User: Which surface does this minibinder cover on its target, an SSI family serine proteinase inhibitor from Actinomycetes?

Target: MRLSCPDIHRRHPHAGAACDALTWARGDLDALPGEPHTCTREYDPVTATATGTWRGVPINWRKEFPNACTMDSATGPVFRF

Starting binder: MLVLRVRQTVEEAFRAFLRYLREPLKYRGVRLVNGRYVVEGSPEELERLWVRFERRRGNPAAVEREYVRSFVRQLLRRFGR

Co-folded model of the target and the binder:
């Protein structure tokens, strides 16, 4: 999934909210505010990656989550596609 | 521009753990039968071994009790006798 801020690719279904979250986190995907909610404790791990640039800064980020629900809770709209 | 990706990784987790049990640990409860892993052992023992493996990898989210139980249940369903 491609994301630019501002959204020039029009491919990310939540681009506005995703860009707002990245701006709040100052481009640090570990600092995303997310949208905290409860999840089942089923282990079905997902790995999320973000690569490229954000406001001229190179990004090469990778994180494993115990399941997709915990990823959504931690990252909110950024990986909601 | 960022490129965002999400990938399910549970099958890689099974294979990595089974290799760990067989190669460095030489765990007697794991065998290759016609190129397929077969696993025997108590759930409690496999849970302890999984936690040891995941701590070695630095994956703290995967060592919470209910995730560990979920993983071992799935492992035994797929590779158990």
């Amino acid at each position: 999934m491609r994301l630019s801020c501002p959204d020039i690719h029009r491919r990310h279904p939540h681009a506005g909210a995703a860009c707002d979250a990245l701006t709040w986190a100052r481009g640090d995907l570990d600092a995303l505010p997310g949208e905290p909610h409860t999840c089942t404790r089923e282990y079905d791990p997902v790995t999320a990656t973000a690569t490229g640039t954000w406001r001229g800064v190179p990004i090469n980020w990778r994180k494993e989550f115990p399941n997709a629900c915990t990823m959504d809770s931690a990252t909110g709209p950024v990986f909601r596609f | 521009m960022l490129v965002l990706r999400v990938r399910q990784t549970v099958e890689e987790a099974f294979r990595a753990f089974l290799r760990y049990l067989r190669e460095p640990l030489k765990y007697r409860g794991v065998r290759l039968v016609n190129g397929r892993y077969v696993v025997e052992g108590s759930p409690e023992e496999l849970e302890r071994l999984w936690v040891r493996f995941e701590r070695r990898r630095g994956n703290p989210a995967a060592v919470e009790r209910e995730y560990v139980r979920s993983f071992v249940r799935q492992l035994l369903r797929r590779f158990g006798r």

Model: The binder's first strand pairs with the target's strand from Thr47 to Thr53, laying side chains against a hydrophobic patch that includes Met71, Val78, Phe79 and Phe81. Its helices cover the target's loop from Arg41 to Pro45, along with Glu64 and Pro66. Structures and outcomes alike are computed, not measured, so any shift in binding reflects how a prediction rates the interface.

User: What does R5Y do in the binder's strand?

Model: The modelled interface holds level, so the starting design remains the parent, the best so far. Arg5 and Tyr5 both hydrogen-bond to the target's Thr49 through the backbone, which probably makes the side chain secondary.

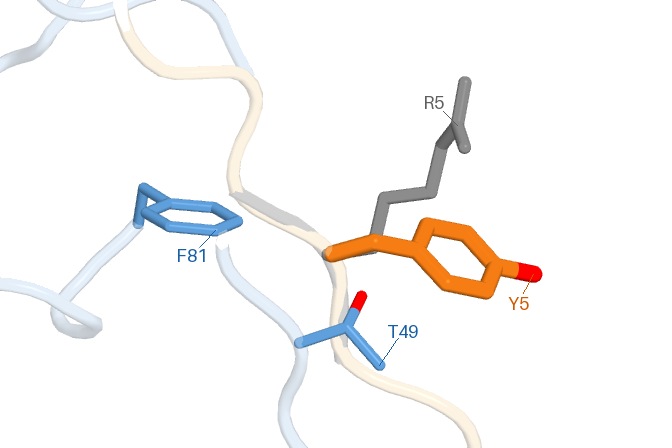
R5Y near the target's Thr49 and Phe81, with the old side chain gray, the new one orange and target residues blue. These views use one predicted model apiece and draw its polar contacts as dashes; the discussion ignores those that don't recur across predictions.

User: And L4K, next door?

Model: The modelled interface deteriorates sharply. Leu4 nestles against the target's Leu3, Ala50, Val78, Phe79 and Phe81. Lys4 loses all that packing, and its backbone bonds to the target's Thr49 instead of Met1, while the binder's own Met1 changes partners. A charge appears unwelcome in this greasy patch.

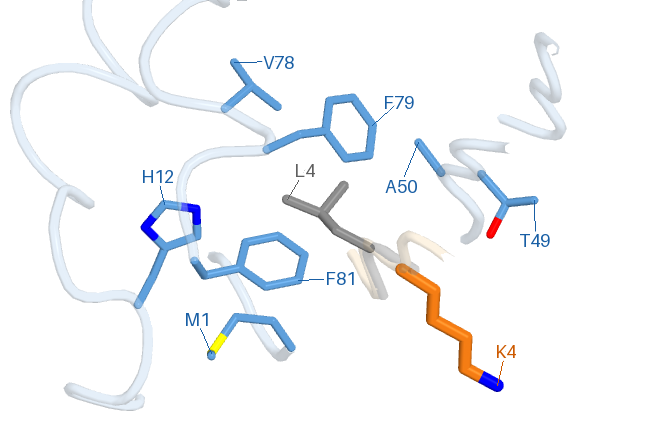
L4K with the target's Ala50, Val78, Phe79 and Phe81.

User: What about L2Q?

Model: The modelled interface deteriorates severely, and the variant cannot be placed reliably on the target. Leu2 pairs with the backbone of the target's Leu3 and rests against Gly52, Thr53 and Ile59. Polar glutamine may be unable to anchor this end of the strand.

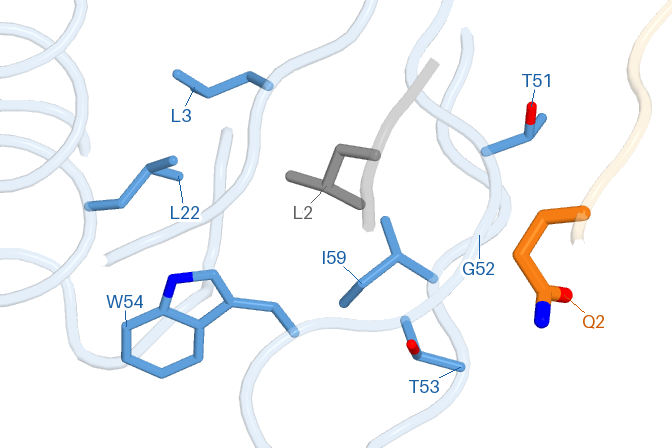
L2Q, laid onto the parent's pose, near the target's Leu3, Gly52, Thr53 and Ile59.

User: How do M1D and V10E fare together?

Model: The modelled interface deteriorates. Asp1 keeps the hydrogen bonds to the target's Thr53, turns packing against Arg2 into a salt bridge and adds a bond to His9. Glu10 still touches the target's Pro45, as Val10 does, but brings a negative charge close to Asp44. That repulsion may outweigh the gains, though neither change is tested alone.

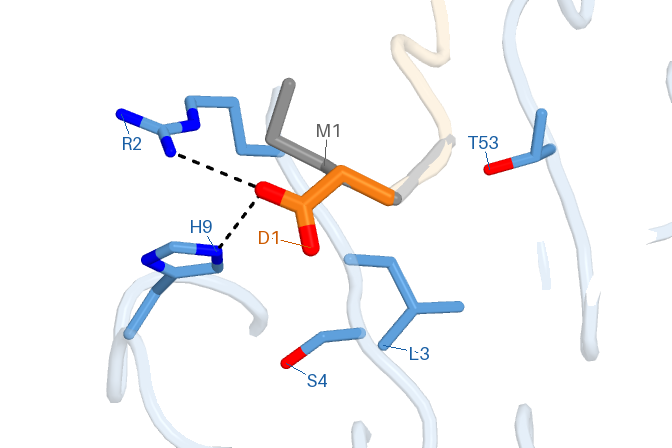
M1D with the target's Arg2, His9 and Thr53.

User: What happens with V10L, in the binder's first helix?

Model: The modelled interface improves, and this variant becomes the parent. Val10 reaches only the target's Pro45, whereas Leu10 also meets Tyr43, so a longer nonpolar side chain seems to fit this loop better. The binder's Glu54 also no longer sits close to the target's like-charged Glu64.

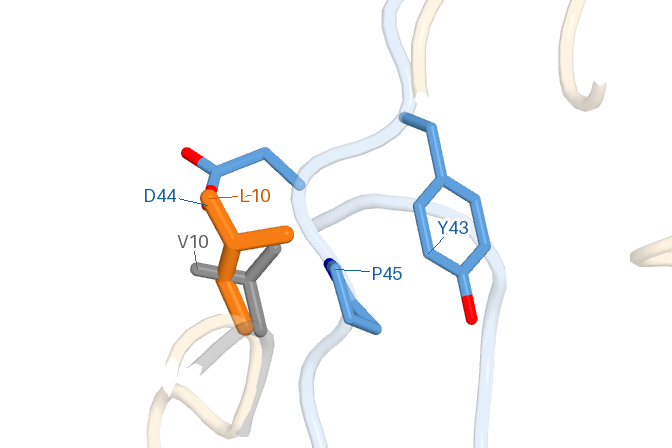
V10L beside the target's Tyr43, Asp44 and Pro45.

User: And S70D, in the third helix?

Model: The modelled interface is essentially unchanged, and the parent stays. Like Ser70, Asp70 lies against the target's Tyr43 and hydrogen-bonds to its backbone. Contact with the target's Glu42 goes, apparently at little cost.

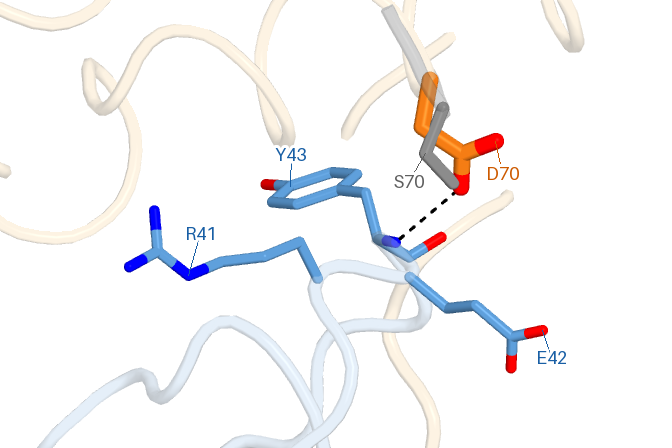
S70D with the target's Arg41, Glu42 and Tyr43.

User: What comes of E66Y with Y67K?

Model: A large deterioration in the modelled interface. In the parent, Glu66 leans on the target's Arg41, and Tyr67 spreads across Arg41, Glu42, Tyr43 and Pro66. Neither replacement keeps a stable contact. The binder's Trp50 also leaves the target's Tyr43, and its Arg57 loses a salt bridge to the target's Glu64. Losing the ring at 67 is a plausible cause, but the changes cannot be separated.

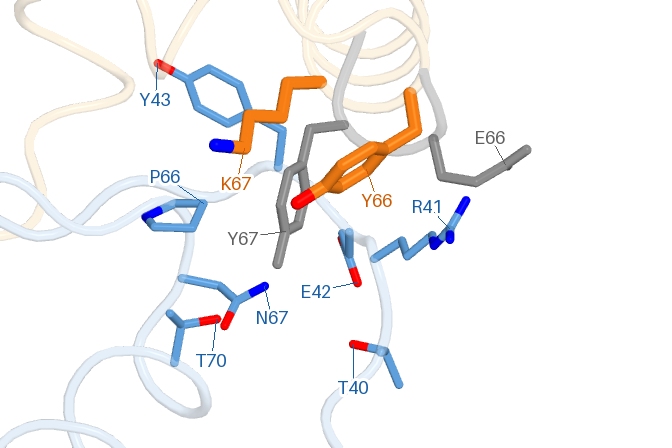
E66Y and Y67K near the target's Arg41, Glu42, Tyr43 and Pro66.

User: What about R7H with Y67E?

Model: Here too the modelled interface deteriorates greatly. His7 preserves the backbone bond to the target's Thr47 and adds packing there. Glu67 retains the target's Arg41 and Pro66 but gives up Glu42 and Tyr43. Both variants that remove Tyr67 fare badly, suggesting its broad ring matters, although each carries a second change.

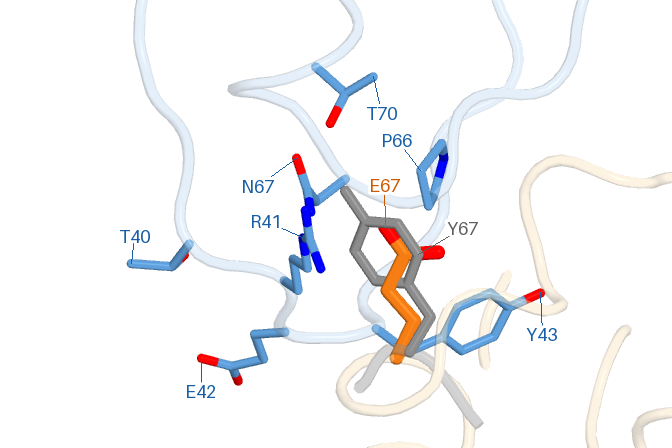
Y67E with the target's Arg41, Glu42, Tyr43 and Pro66.

User: How does L10Y do?

Model: The modelled interface deteriorates steeply. Tyr10 keeps the target's Pro45 but lacks leucine's contact with Tyr43. The rigid ring may be too bulky to settle against the loop.

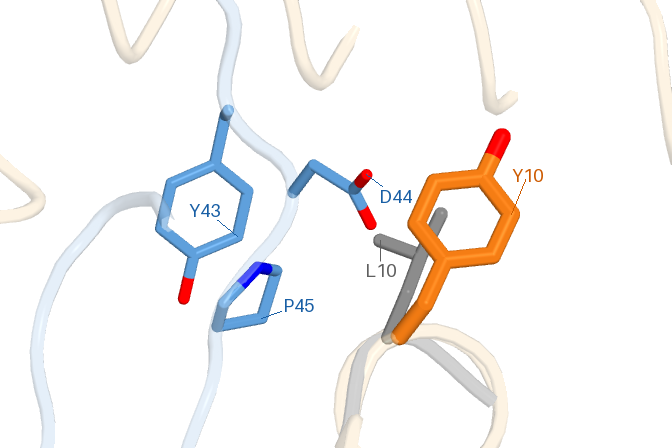
L10Y beside the target's Tyr43, Asp44 and Pro45.

User: And L4F with V6T, back in the strand?

Model: The modelled interface stays about the same, so neither is kept. Phe4 touches the same target residues as Leu4. Thr6, branched like valine, holds on to the target's Val46, Met71 and Phe79, trading Phe81 for Ala48. The patch seems to accept uncharged replacements that preserve most of the packing.

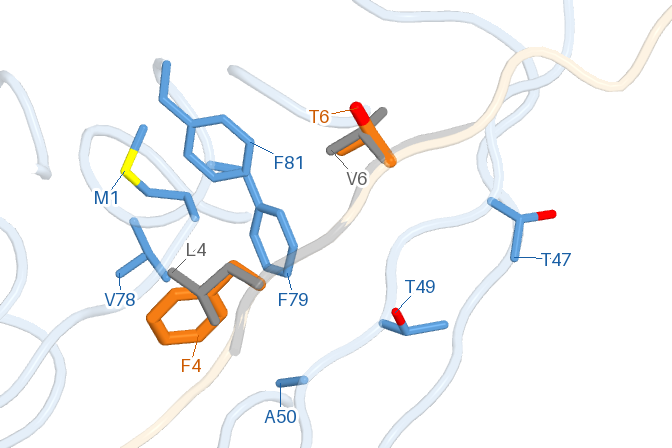
L4F and V6T with the target's Ala50, Val78, Phe79 and Phe81.

User: What do Q8N and T9V do, where the strand ends?

Model: They improve the modelled interface, and both join Leu10 in the new parent. Gln8 only grazes the target, while the shorter Asn8 hydrogen-bonds to its Asp44. Val9 gives up threonine's side-chain bond to the target's Pro45, keeps the backbone bond, and packs against Pro45 and Val46. Either the new polar bond or the nonpolar packing could be responsible, or both.

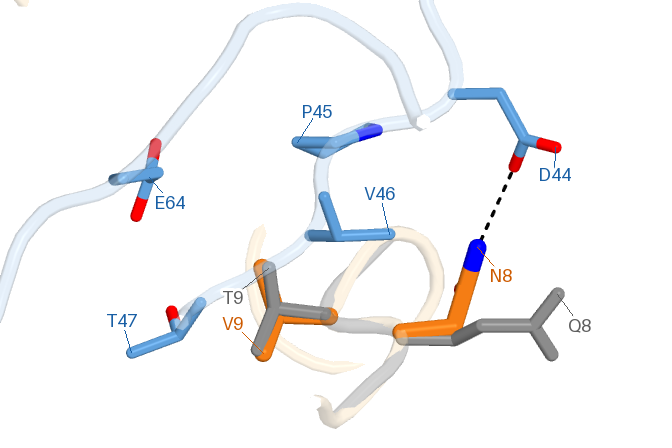
Q8N and T9V with the target's Asp44, Pro45 and Val46.

User: What does L10H do to that parent?

Model: It makes the modelled interface deteriorate. In this parent, Leu10 touches only the target's Pro45. His10 keeps that and adds packing and a hydrogen bond with Asp44. Those extra contacts don't explain the decline, though a polar ring may be costly to bury here.

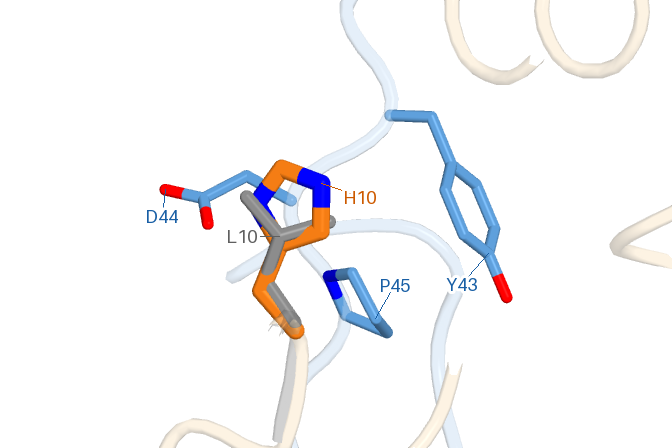
L10H beside the target's Tyr43, Asp44 and Pro45.

User: How about V3T with F79Y?

Model: The modelled interface hardly moves, and the parent stands. Thr3 makes the same backbone bond to the target's Thr51 as Val3. The binder's position 79, in its third helix, has no lasting target contact with either ring, so the added hydroxyls probably have little to act on.

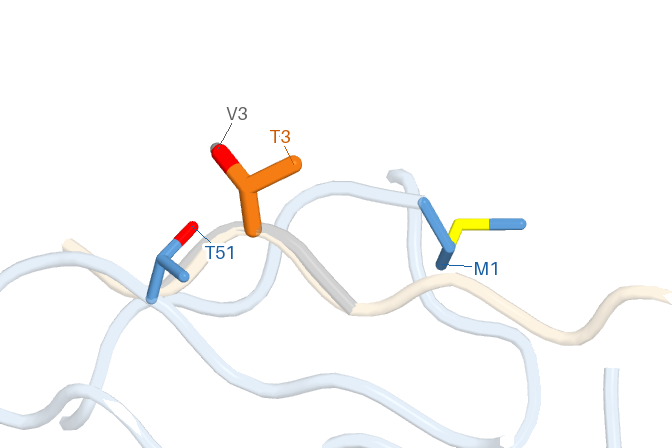
V3T near the target's Met1 and Thr51.

User: And L4F by itself?

Model: There is no real change in the modelled interface, so Leu4 stays. Phe4 again covers the target's Leu3, Ala50, Val78, Phe79 and Phe81. Set against the lysine result, this suggests the position needs hydrophobic bulk more than one exact shape.

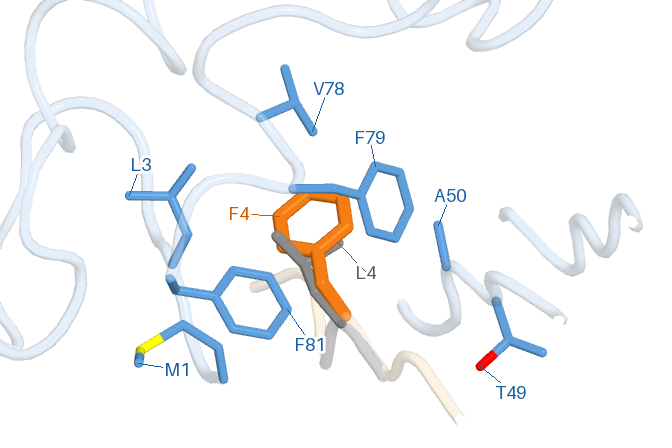
L4F with the target's Leu3, Ala50, Val78, Phe79 and Phe81.

User: What follows from A13V with W50F?

Model: The modelled interface comes out about even, and neither is carried forward. In the first helix, Val13 reaches the target's Tyr43, which Ala13 does not. In the second, Phe50 meets that tyrosine just as Trp50 does, while the binder's Ala62 loses touch with it. The packing seems to be redistributed without net gain.

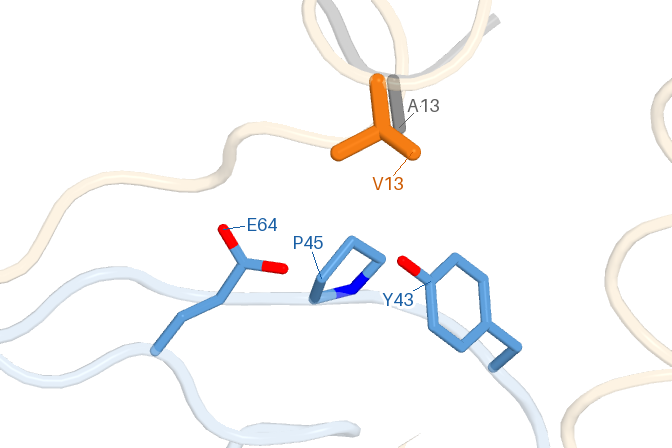
A13V near the target's Tyr43, Pro45 and Glu64.

User: And L25A with A61E?

Model: With this pair the modelled interface deteriorates. Position 25, in the binder's first helix, has no consistent target contact either way, and loop residue 61 rests on the target's Pro66 as alanine or glutamate. The contacts offer no explanation. A loosened binder fold or a charge beside the proline might contribute.

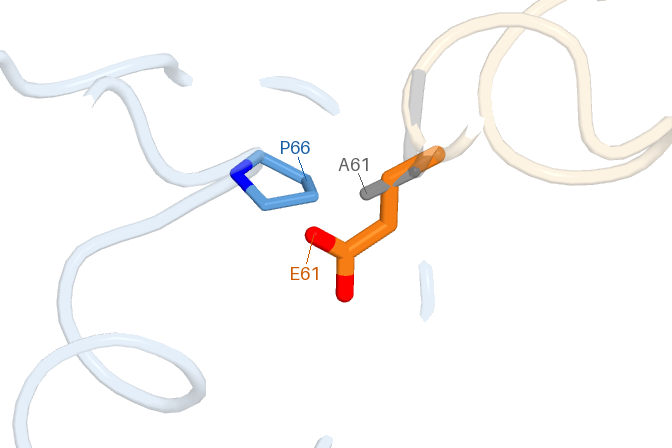
A61E beside the target's Pro66.

User: What does L10V do, restoring the starting residue?

Model: The modelled interface deteriorates. Both side chains touch the target's Pro45, so the contacts alone don't show why. The result does agree with the earlier gain from V10L, and leucine may simply fill the space better.

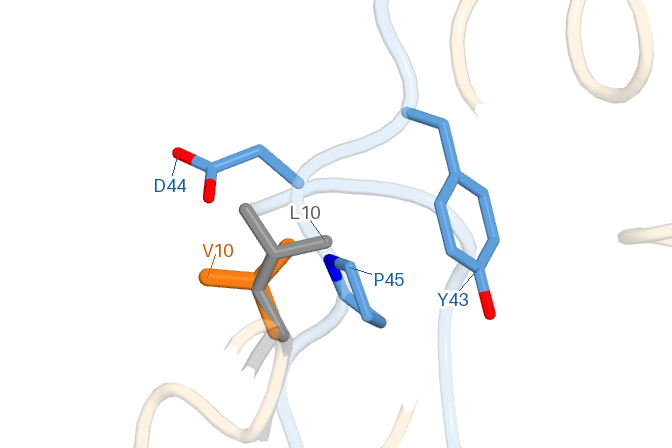
L10V beside the target's Tyr43, Asp44 and Pro45.

User: Which design is best overall, and what does this target want from a binder?

Model: The best carries Q8N, T9V and V10L. Its modelled interface is greatly improved over the start and is predicted with confidence.

Final binder: MLVLRVRNVLEEAFRAFLRYLREPLKYRGVRLVNGRYVVEGSPEELERLWVRFERRRGNPAAVEREYVRSFVRQLLRRFGR

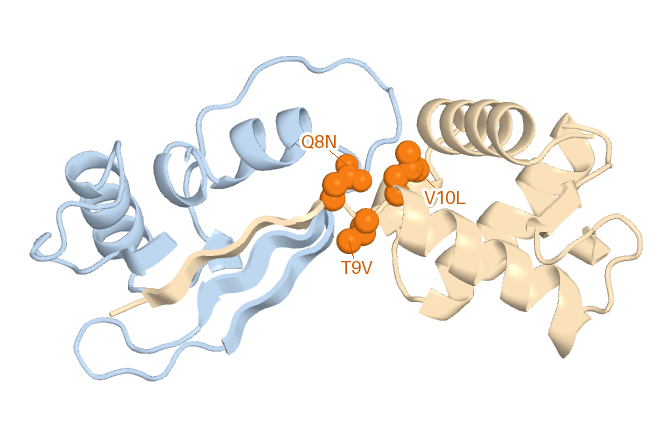
The final complex, with the target pale blue, the binder pale orange and side chains that differ from the start as orange spheres.

The predictions favor a binder strand that pairs with the target's backbone and is anchored by hydrophobic side chains. That means leucine at binder position 2, near the target's Ile59, and leucine or phenylalanine at 4, against its Val78, Phe79 and Phe81. Position 6 accepts valine or, alongside Phe4, threonine. Positions 3 and 5 bond through the backbone and tolerate the replacements tried.

At the target's loop from Arg41 to Pro45, the predictions favor binder Asn8 and Val9 as a pair, followed by leucine at 10. They also support keeping Tyr67 across the loop, an aromatic ring at 50 against the target's Tyr43, and a small hydrogen-bonding residue at 70.

They disfavor glutamine at binder position 2, lysine at 4, and valine, histidine or tyrosine at 10. Less certainly, since these changes come in pairs, they argue against a charge replacing Tyr67 or an acid at 10 beside the target's Asp44.